# Substitutions in a minibinder against an acyl dehydratase

The target is an acyl dehydratase from Actinomycetes, possibly a single domain of it: MSTLDEVYQRVRAQVGTSRHDDLGRVSARDFQRFAVAAGETDPVYFDDASARAAGLPGAVAPPLFPTSVLGWDAGPPQDALRPDGTTDDEMAGLPLAGLRMMGAGQDIDFHAPVRDGTHIVRETSIEDVALKEGRSGPFLVVTLLRAYRDASGAPLATSRENLIARPEAEL

The starting binder is: MNYLEAFKDEVEAYLRENYPKYRIDVEAYLDGDSLTIIVYLRSEDDEDPEEVISRILRDVKAEADAFISKTPVKSLTIDIEVE

Structure prediction before any mutation:
Amino acid sequence: MSTLDEVYQRVRAQVGTSRHDDLGRVSARDFQRFAVAAGETDPVYFDDASARAAGLPGAVAPPLFPTSVLGWDAGPPQDALRPDGTTDDEMAGLPLAGLRMMGAGQDIDFHAPVRDGTHIVRETSIEDVALKEGRSGPFLVVTLLRAYRDASGAPLATSRENLIARPEAEL
Amino acid sequence: MNYLEAFKDEVEAYLRENYPKYRIDVEAYLDGDSLTIIVYLRSEDDEDPEEVISRILRDVKAEADAFISKTPVKSLTIDIEVE
Repeated sequence: MSTLDEVYQRVRAQVGTSRHDDLGRVSARDFQRFAVAAGETDPVYFDDASARAAGLPGAVAPPLFPTSVLGWDAGPPQDALRPDGTTDDEMAGLPLAGLRMMGAGQDIDFHAPVRDGTHIVRETSIEDVALKEGRSGPFLVVTLLRAYRDASGAPLATSRENLIARPEAEL
Repeated sequence: MNYLEAFKDEVEAYLRENYPKYRIDVEAYLDGDSLTIIVYLRSEDDEDPEEVISRILRDVKAEADAFISKTPVKSLTIDIEVE
């Protein structure tokens, strides 16, 4: 049985380590489906001519597309649920086993729009971990840094995600 | 036109309607190209708010997408503060 303090020490030892994930090539169809689902109506997401009239090289993804579709955002541990690994894949190789993880906050920097055919690579690292006291006992706040870049290395978006981590409940 | 104030009011109303067990206040700030949204969450009762925090964060991010589409920004911060 690992105490939360032991988990904290293991995670702290891994601060600054990173992994890379190849997220593949994005098509306009992909980000347009996201835009429709999000209720977006701006023609720059759907029509090349309208996007070019607005000074863009063609239709672009909504700014939140990379951090909402291609990676973990604050919702998925409960929603995505899944023992199917959508969150577990993103956390693979991180020393977070035995913890229940929940998103608690996010900072996102937007560097460049995603366009049709963009190939995205994501780098994920643990930026920080803090041990906190809460009403239901101690917990960890883990800050993940995710950098999204295209195949040439040009930055697309950067997110810092704060995740609350608690021991799995004794059920 | 004050899109930021209307956005804040819409998010606050949405969250209050969908999470009636909590007292919720929203602040939104636009400083240059940086948008910050802070949700203040007070539990009315003995419920563990941590599960709700994740849902609220997702809801706020989805609402922020619409605002950012009309008012492009270089950064977005969303914080959930439990009081």

Nothing here is measured in the lab; all structures and effects on binding are a model's predictions.

## E50→D

Is E50→D worse at binding than the reference, meaning the best design so far, here the starting binder?

Result: No, it is predicted to be better. In the binder's second helix, E50 lies against target M102, I164 and R166, forming a salt bridge with R166. The shorter aspartate gives up only I164. Meanwhile binder D48 settles against R166, and binder K61 against target T67 and S68, so the shorter acid may allow closer seating. This candidate becomes the reference.

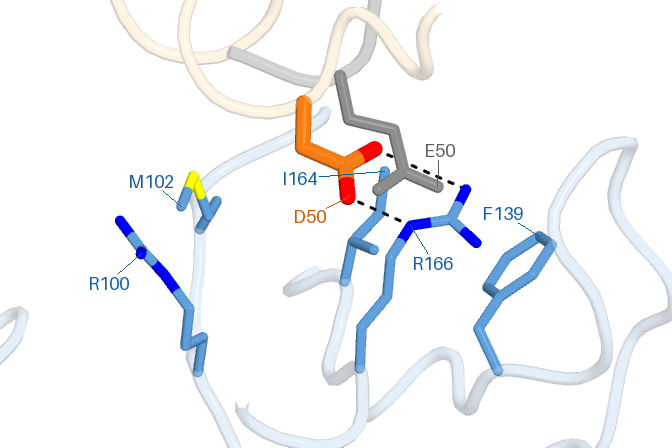
E50→D near target M102, I164 and R166, with the old side chain gray, the new one orange and target residues blue. Only one of the repeated predictions is pictured each time, with dashes for its possible hydrogen bonds; the description keeps to bonds found in a majority of the models.

## D65→Q

How does D65→Q affect the binder compared with the reference?

Result: It probably outperforms the reference. D65, further along the same helix, touches target L64 but sits near the like-charged target E40. Neutral glutamine keeps the L64 contact and hydrogen-bonds to E40, plausibly turning repulsion into attraction. The substitution is carried forward.

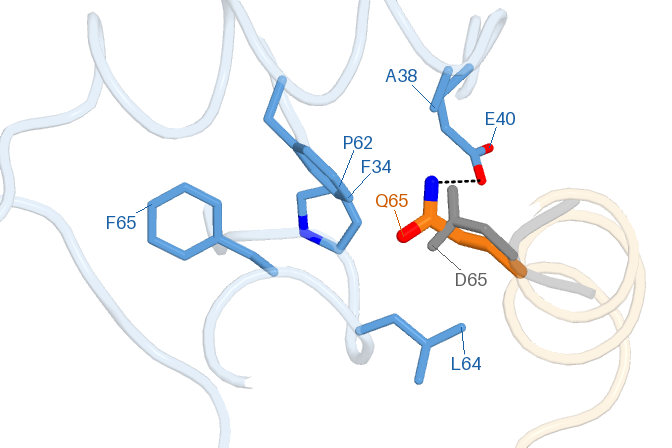
D65→Q near target E40 and L64.

## I53→R + I80→V

Does I53→R + I80→V leave the target more firmly bound than the reference does?

Result: Yes, more firmly, according to the prediction. Helix position 53 rests against target A104 with either side chain. In the binder's third strand, I80 only grazes A104, whereas V80 makes a backbone hydrogen bond with it. Binder K61 loses some packing against target Q106. Extended strand pairing may explain the gain, but neither substitution is tested alone. Both enter the reference.

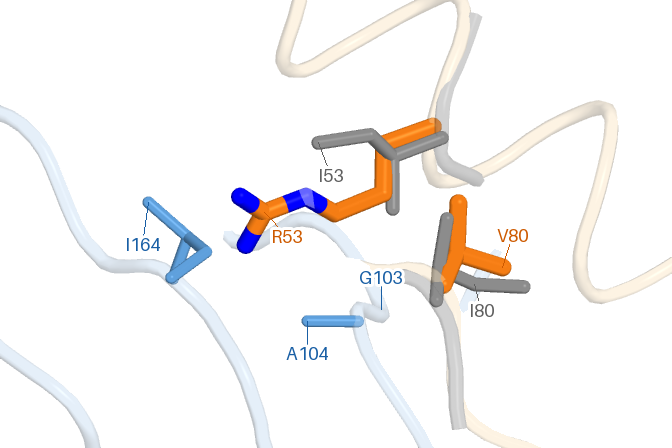
I53→R + I80→V near target G103, A104 and I164.

## T77→S

Is the T77→S candidate a weaker binder than the reference?

Result: No, their predicted binding is comparable. T77, in the third strand, hydrogen-bonds to target D107 and lies against it. Serine keeps the bond but loses the packing, suggesting that threonine's methyl group adds little. The reference keeps T77.

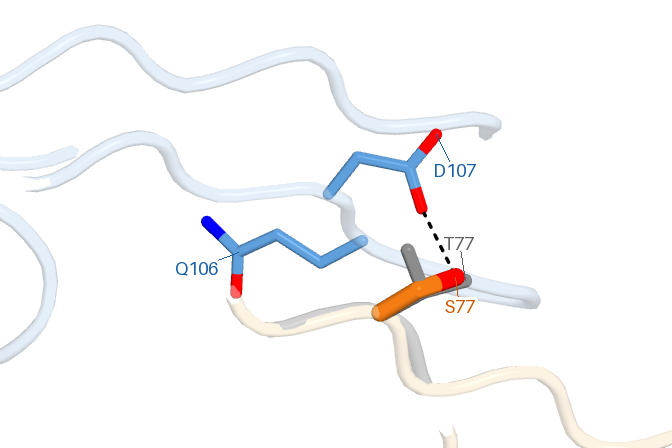
T77→S beside target Q106 and D107.

## K74→R

What effect does K74→R have relative to the reference?

Result: It probably matches the reference. This binder loop position forms a backbone-to-backbone hydrogen bond with target F110, which either basic residue can supply. K74 stays.

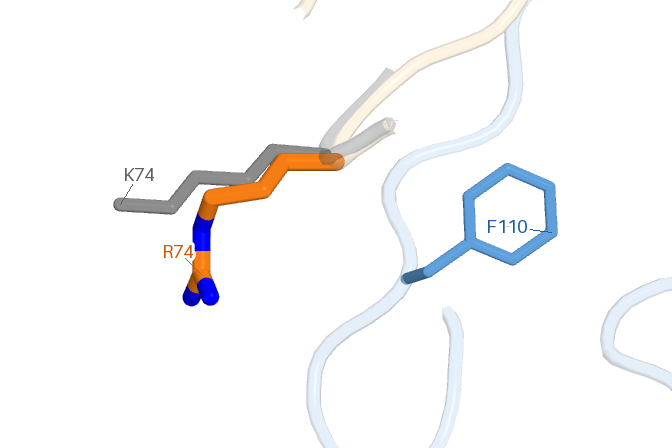
K74→R beside target F110.

## L76→V

Is the target held more firmly with L76→V?

Result: No, it is predicted to be held far less firmly. L76, in the third strand, nestles against target L64 and F110 and pairs its backbone with target I108. Valine maintains none of this. Binder D48, D50 and L57 also lose packing against target R166, M102 and A104, respectively. Valine is probably too short for this hydrophobic patch, loosening the wider interface. The reference keeps L76.

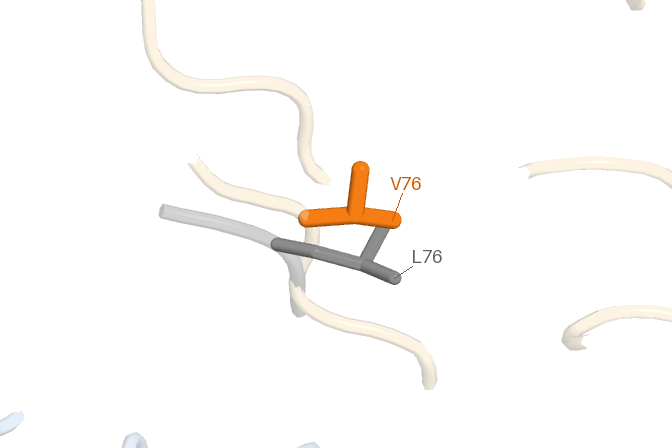
L76→V, with the old binder laid onto the new pose and no target residue close enough to draw.

## Q65→R

Does Q65→R bind worse than the reference?

Result: Yes, far worse in the prediction. Binder Q65 hydrogen-bonds to target E40 and the backbone of target L64, while also resting against L64. With arginine, the model cannot place the binder reliably, so no new contacts can be read. Although its charge complements E40, arginine may be too large here. Q65 is retained.

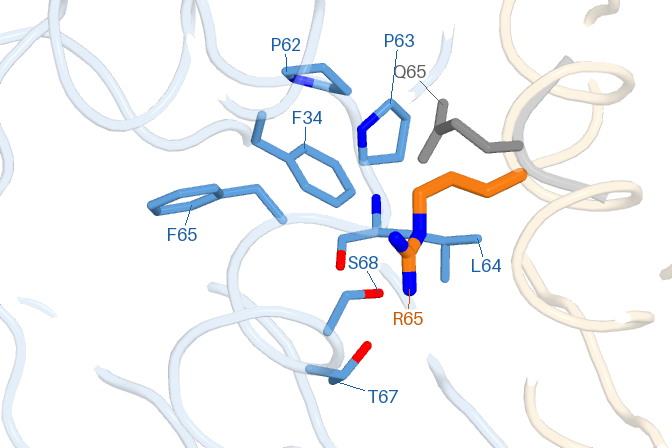
Q65→R laid onto the earlier design's pose, near target F34, P63 and L64.

## S43→H + E51→K

How does S43→H + E51→K compare with the reference?

Result: It probably falls far short, and its docking is uncertain. In the reference, binder loop residue S43 brushes target R135, and helix residue E51 forms a salt bridge with target R100. Lysine would put a positive charge beside R100, a plausible penalty, but the bulkier histidine could also contribute. Neither is kept.

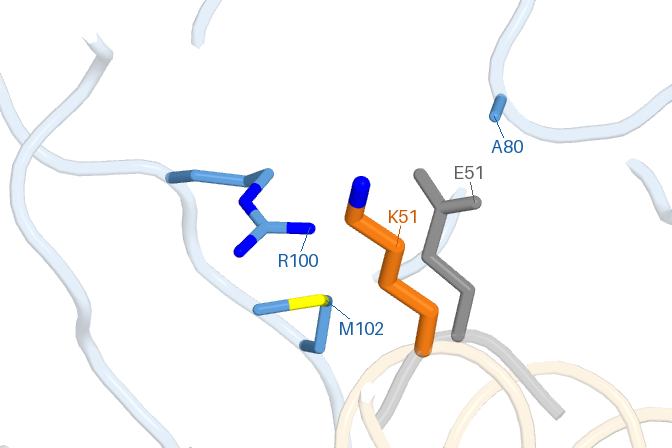
E51→K laid onto the earlier design's pose, near target R100 and M102.

## L41→I

Does L41→I give a firmer hold on the target?

Result: No, the predicted hold is about as firm. This position in the binder's second strand makes no lasting target contact with either hydrophobic residue. Binder D48 loses packing against target R166 at no evident cost. The reference is unchanged.

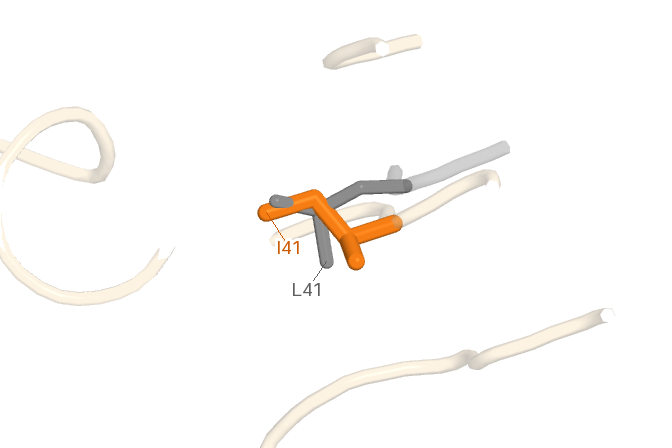
L41→I, with no target residue close enough to draw.

## R58→W

Is R58→W worse at binding than the reference?

Result: No, they are computed to be comparable. R58, in the second helix, does not consistently reach the target. Tryptophan lies against target S68 and W72, and binder L57 and K61 gain packing against target Q106. However, the salt bridge from binder E51 to target R100 disappears, so gains and losses may cancel. R58 stays.

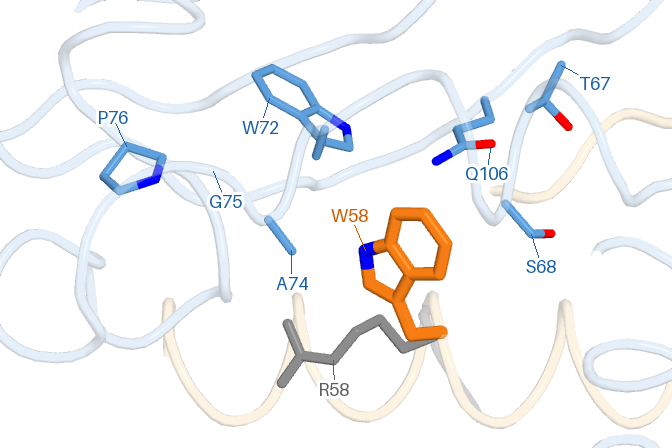
R58→W near target S68, W72 and Q106.

## A13→D + K74→R

What does A13→D + K74→R do to binding?

Result: It probably performs like the reference. Position 13, in the binder's first helix, has no persistent target contact before or after. Binder R74 again preserves the backbone bond to target F110. Neither substitution is adopted.

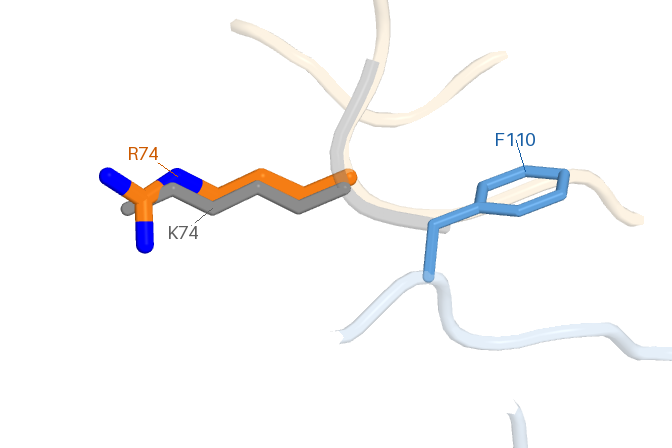
K74→R, from the paired substitution, beside target F110.

## D46→E

Does D46→E bind the target more firmly than the reference?

Result: No, about as firmly by prediction. Binder loop residue D46 skims target S136, and the longer glutamate also brushes target R135. Such glancing contacts probably add little. The bridge from binder E51 to target R100 is lost, again without an overall penalty. D46 remains.

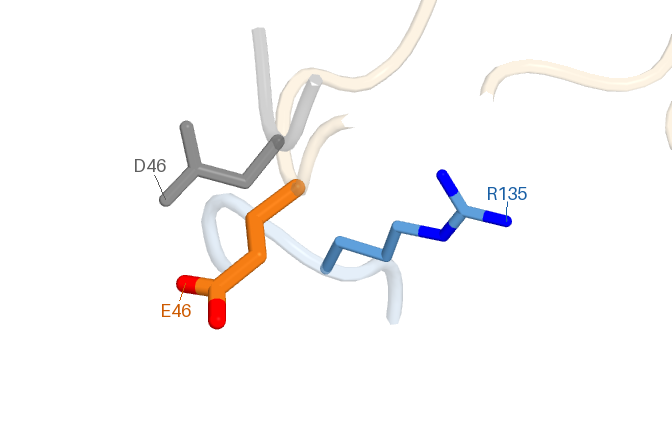
D46→E beside target R135.

## S54→D + K74→R

Is S54→D + K74→R a poorer binder than the reference?

Result: Yes, it is predicted to be far poorer, with no dependable binding pose. In the reference, helix residue S54 fits against target M102 and G103 and hydrogen-bonds to the G103 backbone, while binder K74 bonds to the target F110 backbone. Because K74→R alone is tolerated, S54→D is the likely cause. A larger, charged group may not fit so near the target's backbone. Both are discarded.

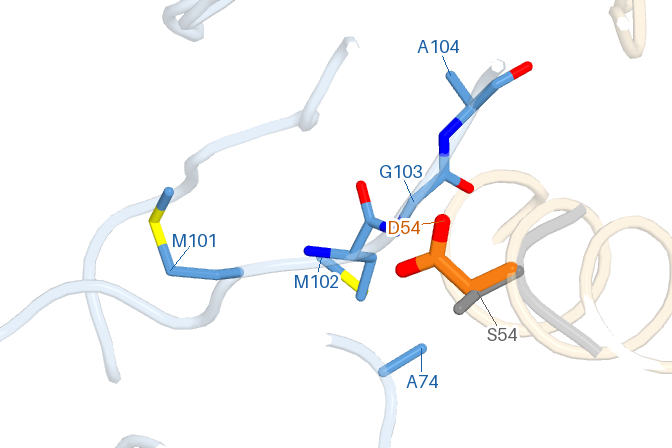
S54→D laid onto the earlier design's pose, near target M102, G103 and A104.

## S69→L

How does the binder fare with S69→L?

Result: It probably underperforms the reference. S69, in the second helix, hydrogen-bonds to target E40 and Y45 and rests against Y45. Leucine touches target D42 and Y45, but its side chain cannot hydrogen-bond. Binder V73 also loses contact with target F110. This polar patch seems to prefer a small hydroxyl-bearing residue, and S69 stays.

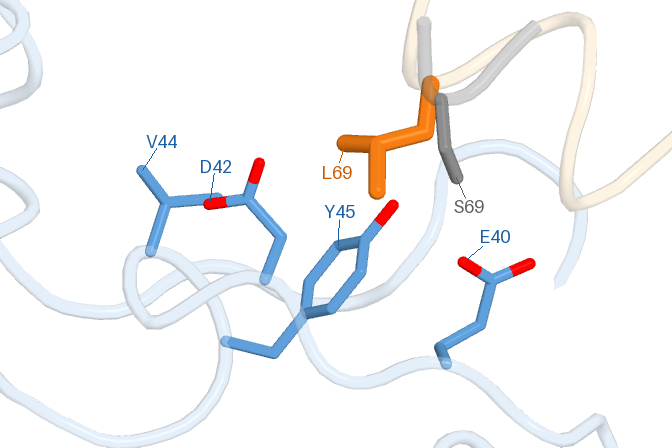
S69→L near target E40, D42 and Y45.

## R55→H

Does R55→H tighten binding relative to the reference?

Result: No, binding is expected to be about the same. Neither residue at this second-helix position engages the target consistently. Binder S54 loses its hydrogen bond to target G103, and binder S69 its packing against target Y45; the contacts do not explain why this costs so little. The reference keeps R55.

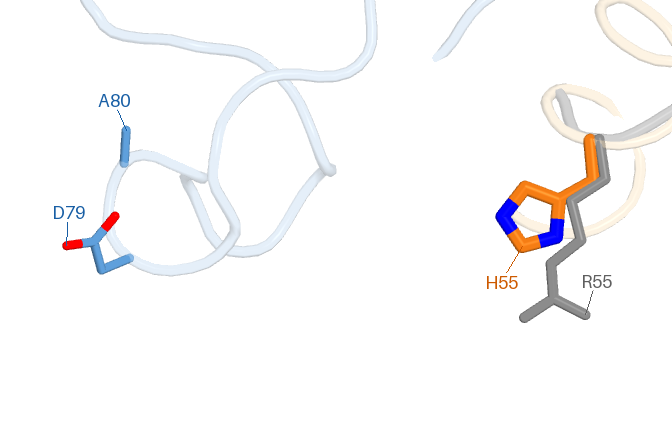
R55→H near target D79 and A80.

## D48→S + Q65→R

Does D48→S + Q65→R bind worse than the reference?

Result: Yes, far worse as modelled, and the binder's placement is unreliable. Serine removes the charge behind binder loop residue D48's salt bridge with target R166. Arginine replaces binder Q65, which hydrogen-bonds to target E40 and L64. Q65→R alone already produces a similarly large loss, so the effect of D48→S is unknown. Neither is kept.

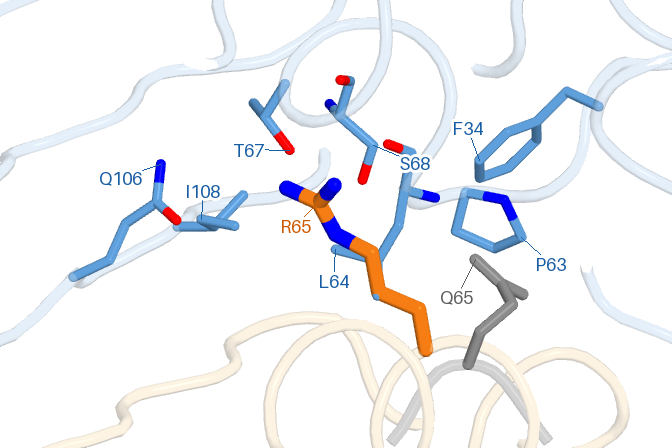
Q65→R, from the paired substitution, laid onto the earlier design's pose near target L64, T67 and S68.

## The final design

The best design carries E50→D + D65→Q + I53→R + I80→V. It is predicted to bind far better than the start, with a confidently modelled interface.

Its sequence is: MNYLEAFKDEVEAYLRENYPKYRIDVEAYLDGDSLTIIVYLRSEDDEDPDEVRSRILRDVKAEAQAFISKTPVKSLTIDVEVE

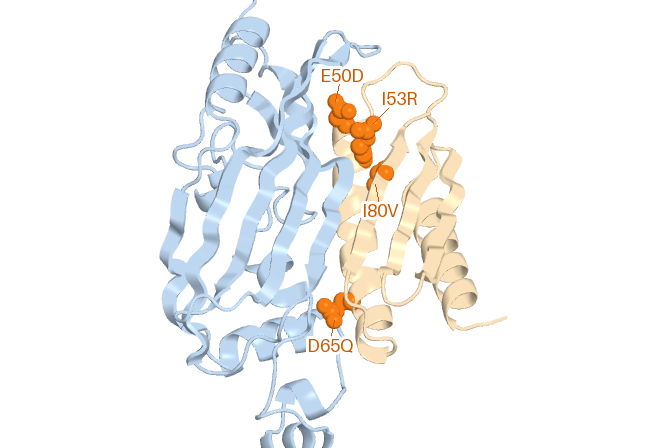
The final complex, with the target pale blue, the binder pale orange and side chains that differ from the start as orange spheres.

## What this target wants

The predictions favor a binder strand that pairs with the target's backbone, joining binder K74, L76, I78 and V80 to target F110, I108, Q106 and A104, respectively. Position 76 favors leucine over the shorter valine, and joins binder I68 and V73 in hydrophobic contact with target F110.

Along the helix, the predictions favor aspartate at 50 beside target R166, serine at 54 against target G103, glutamine at 65 near target E40, and serine at 69 bonding to target E40 and Y45. Binder D48 also pairs with target R166, L57 covers target G103 to G105, and K61 bonds to target T67 and Q106, though none of these is changed on its own.

The predictions argue against aspartate or arginine at 65, leucine at 69 and probably aspartate at 54. Lysine at 51, facing target R100, is suspect but not isolated. Binder positions 13, 41, 46, 55, 58, 74 and 77 tolerate the substitutions tried, without a predicted gain.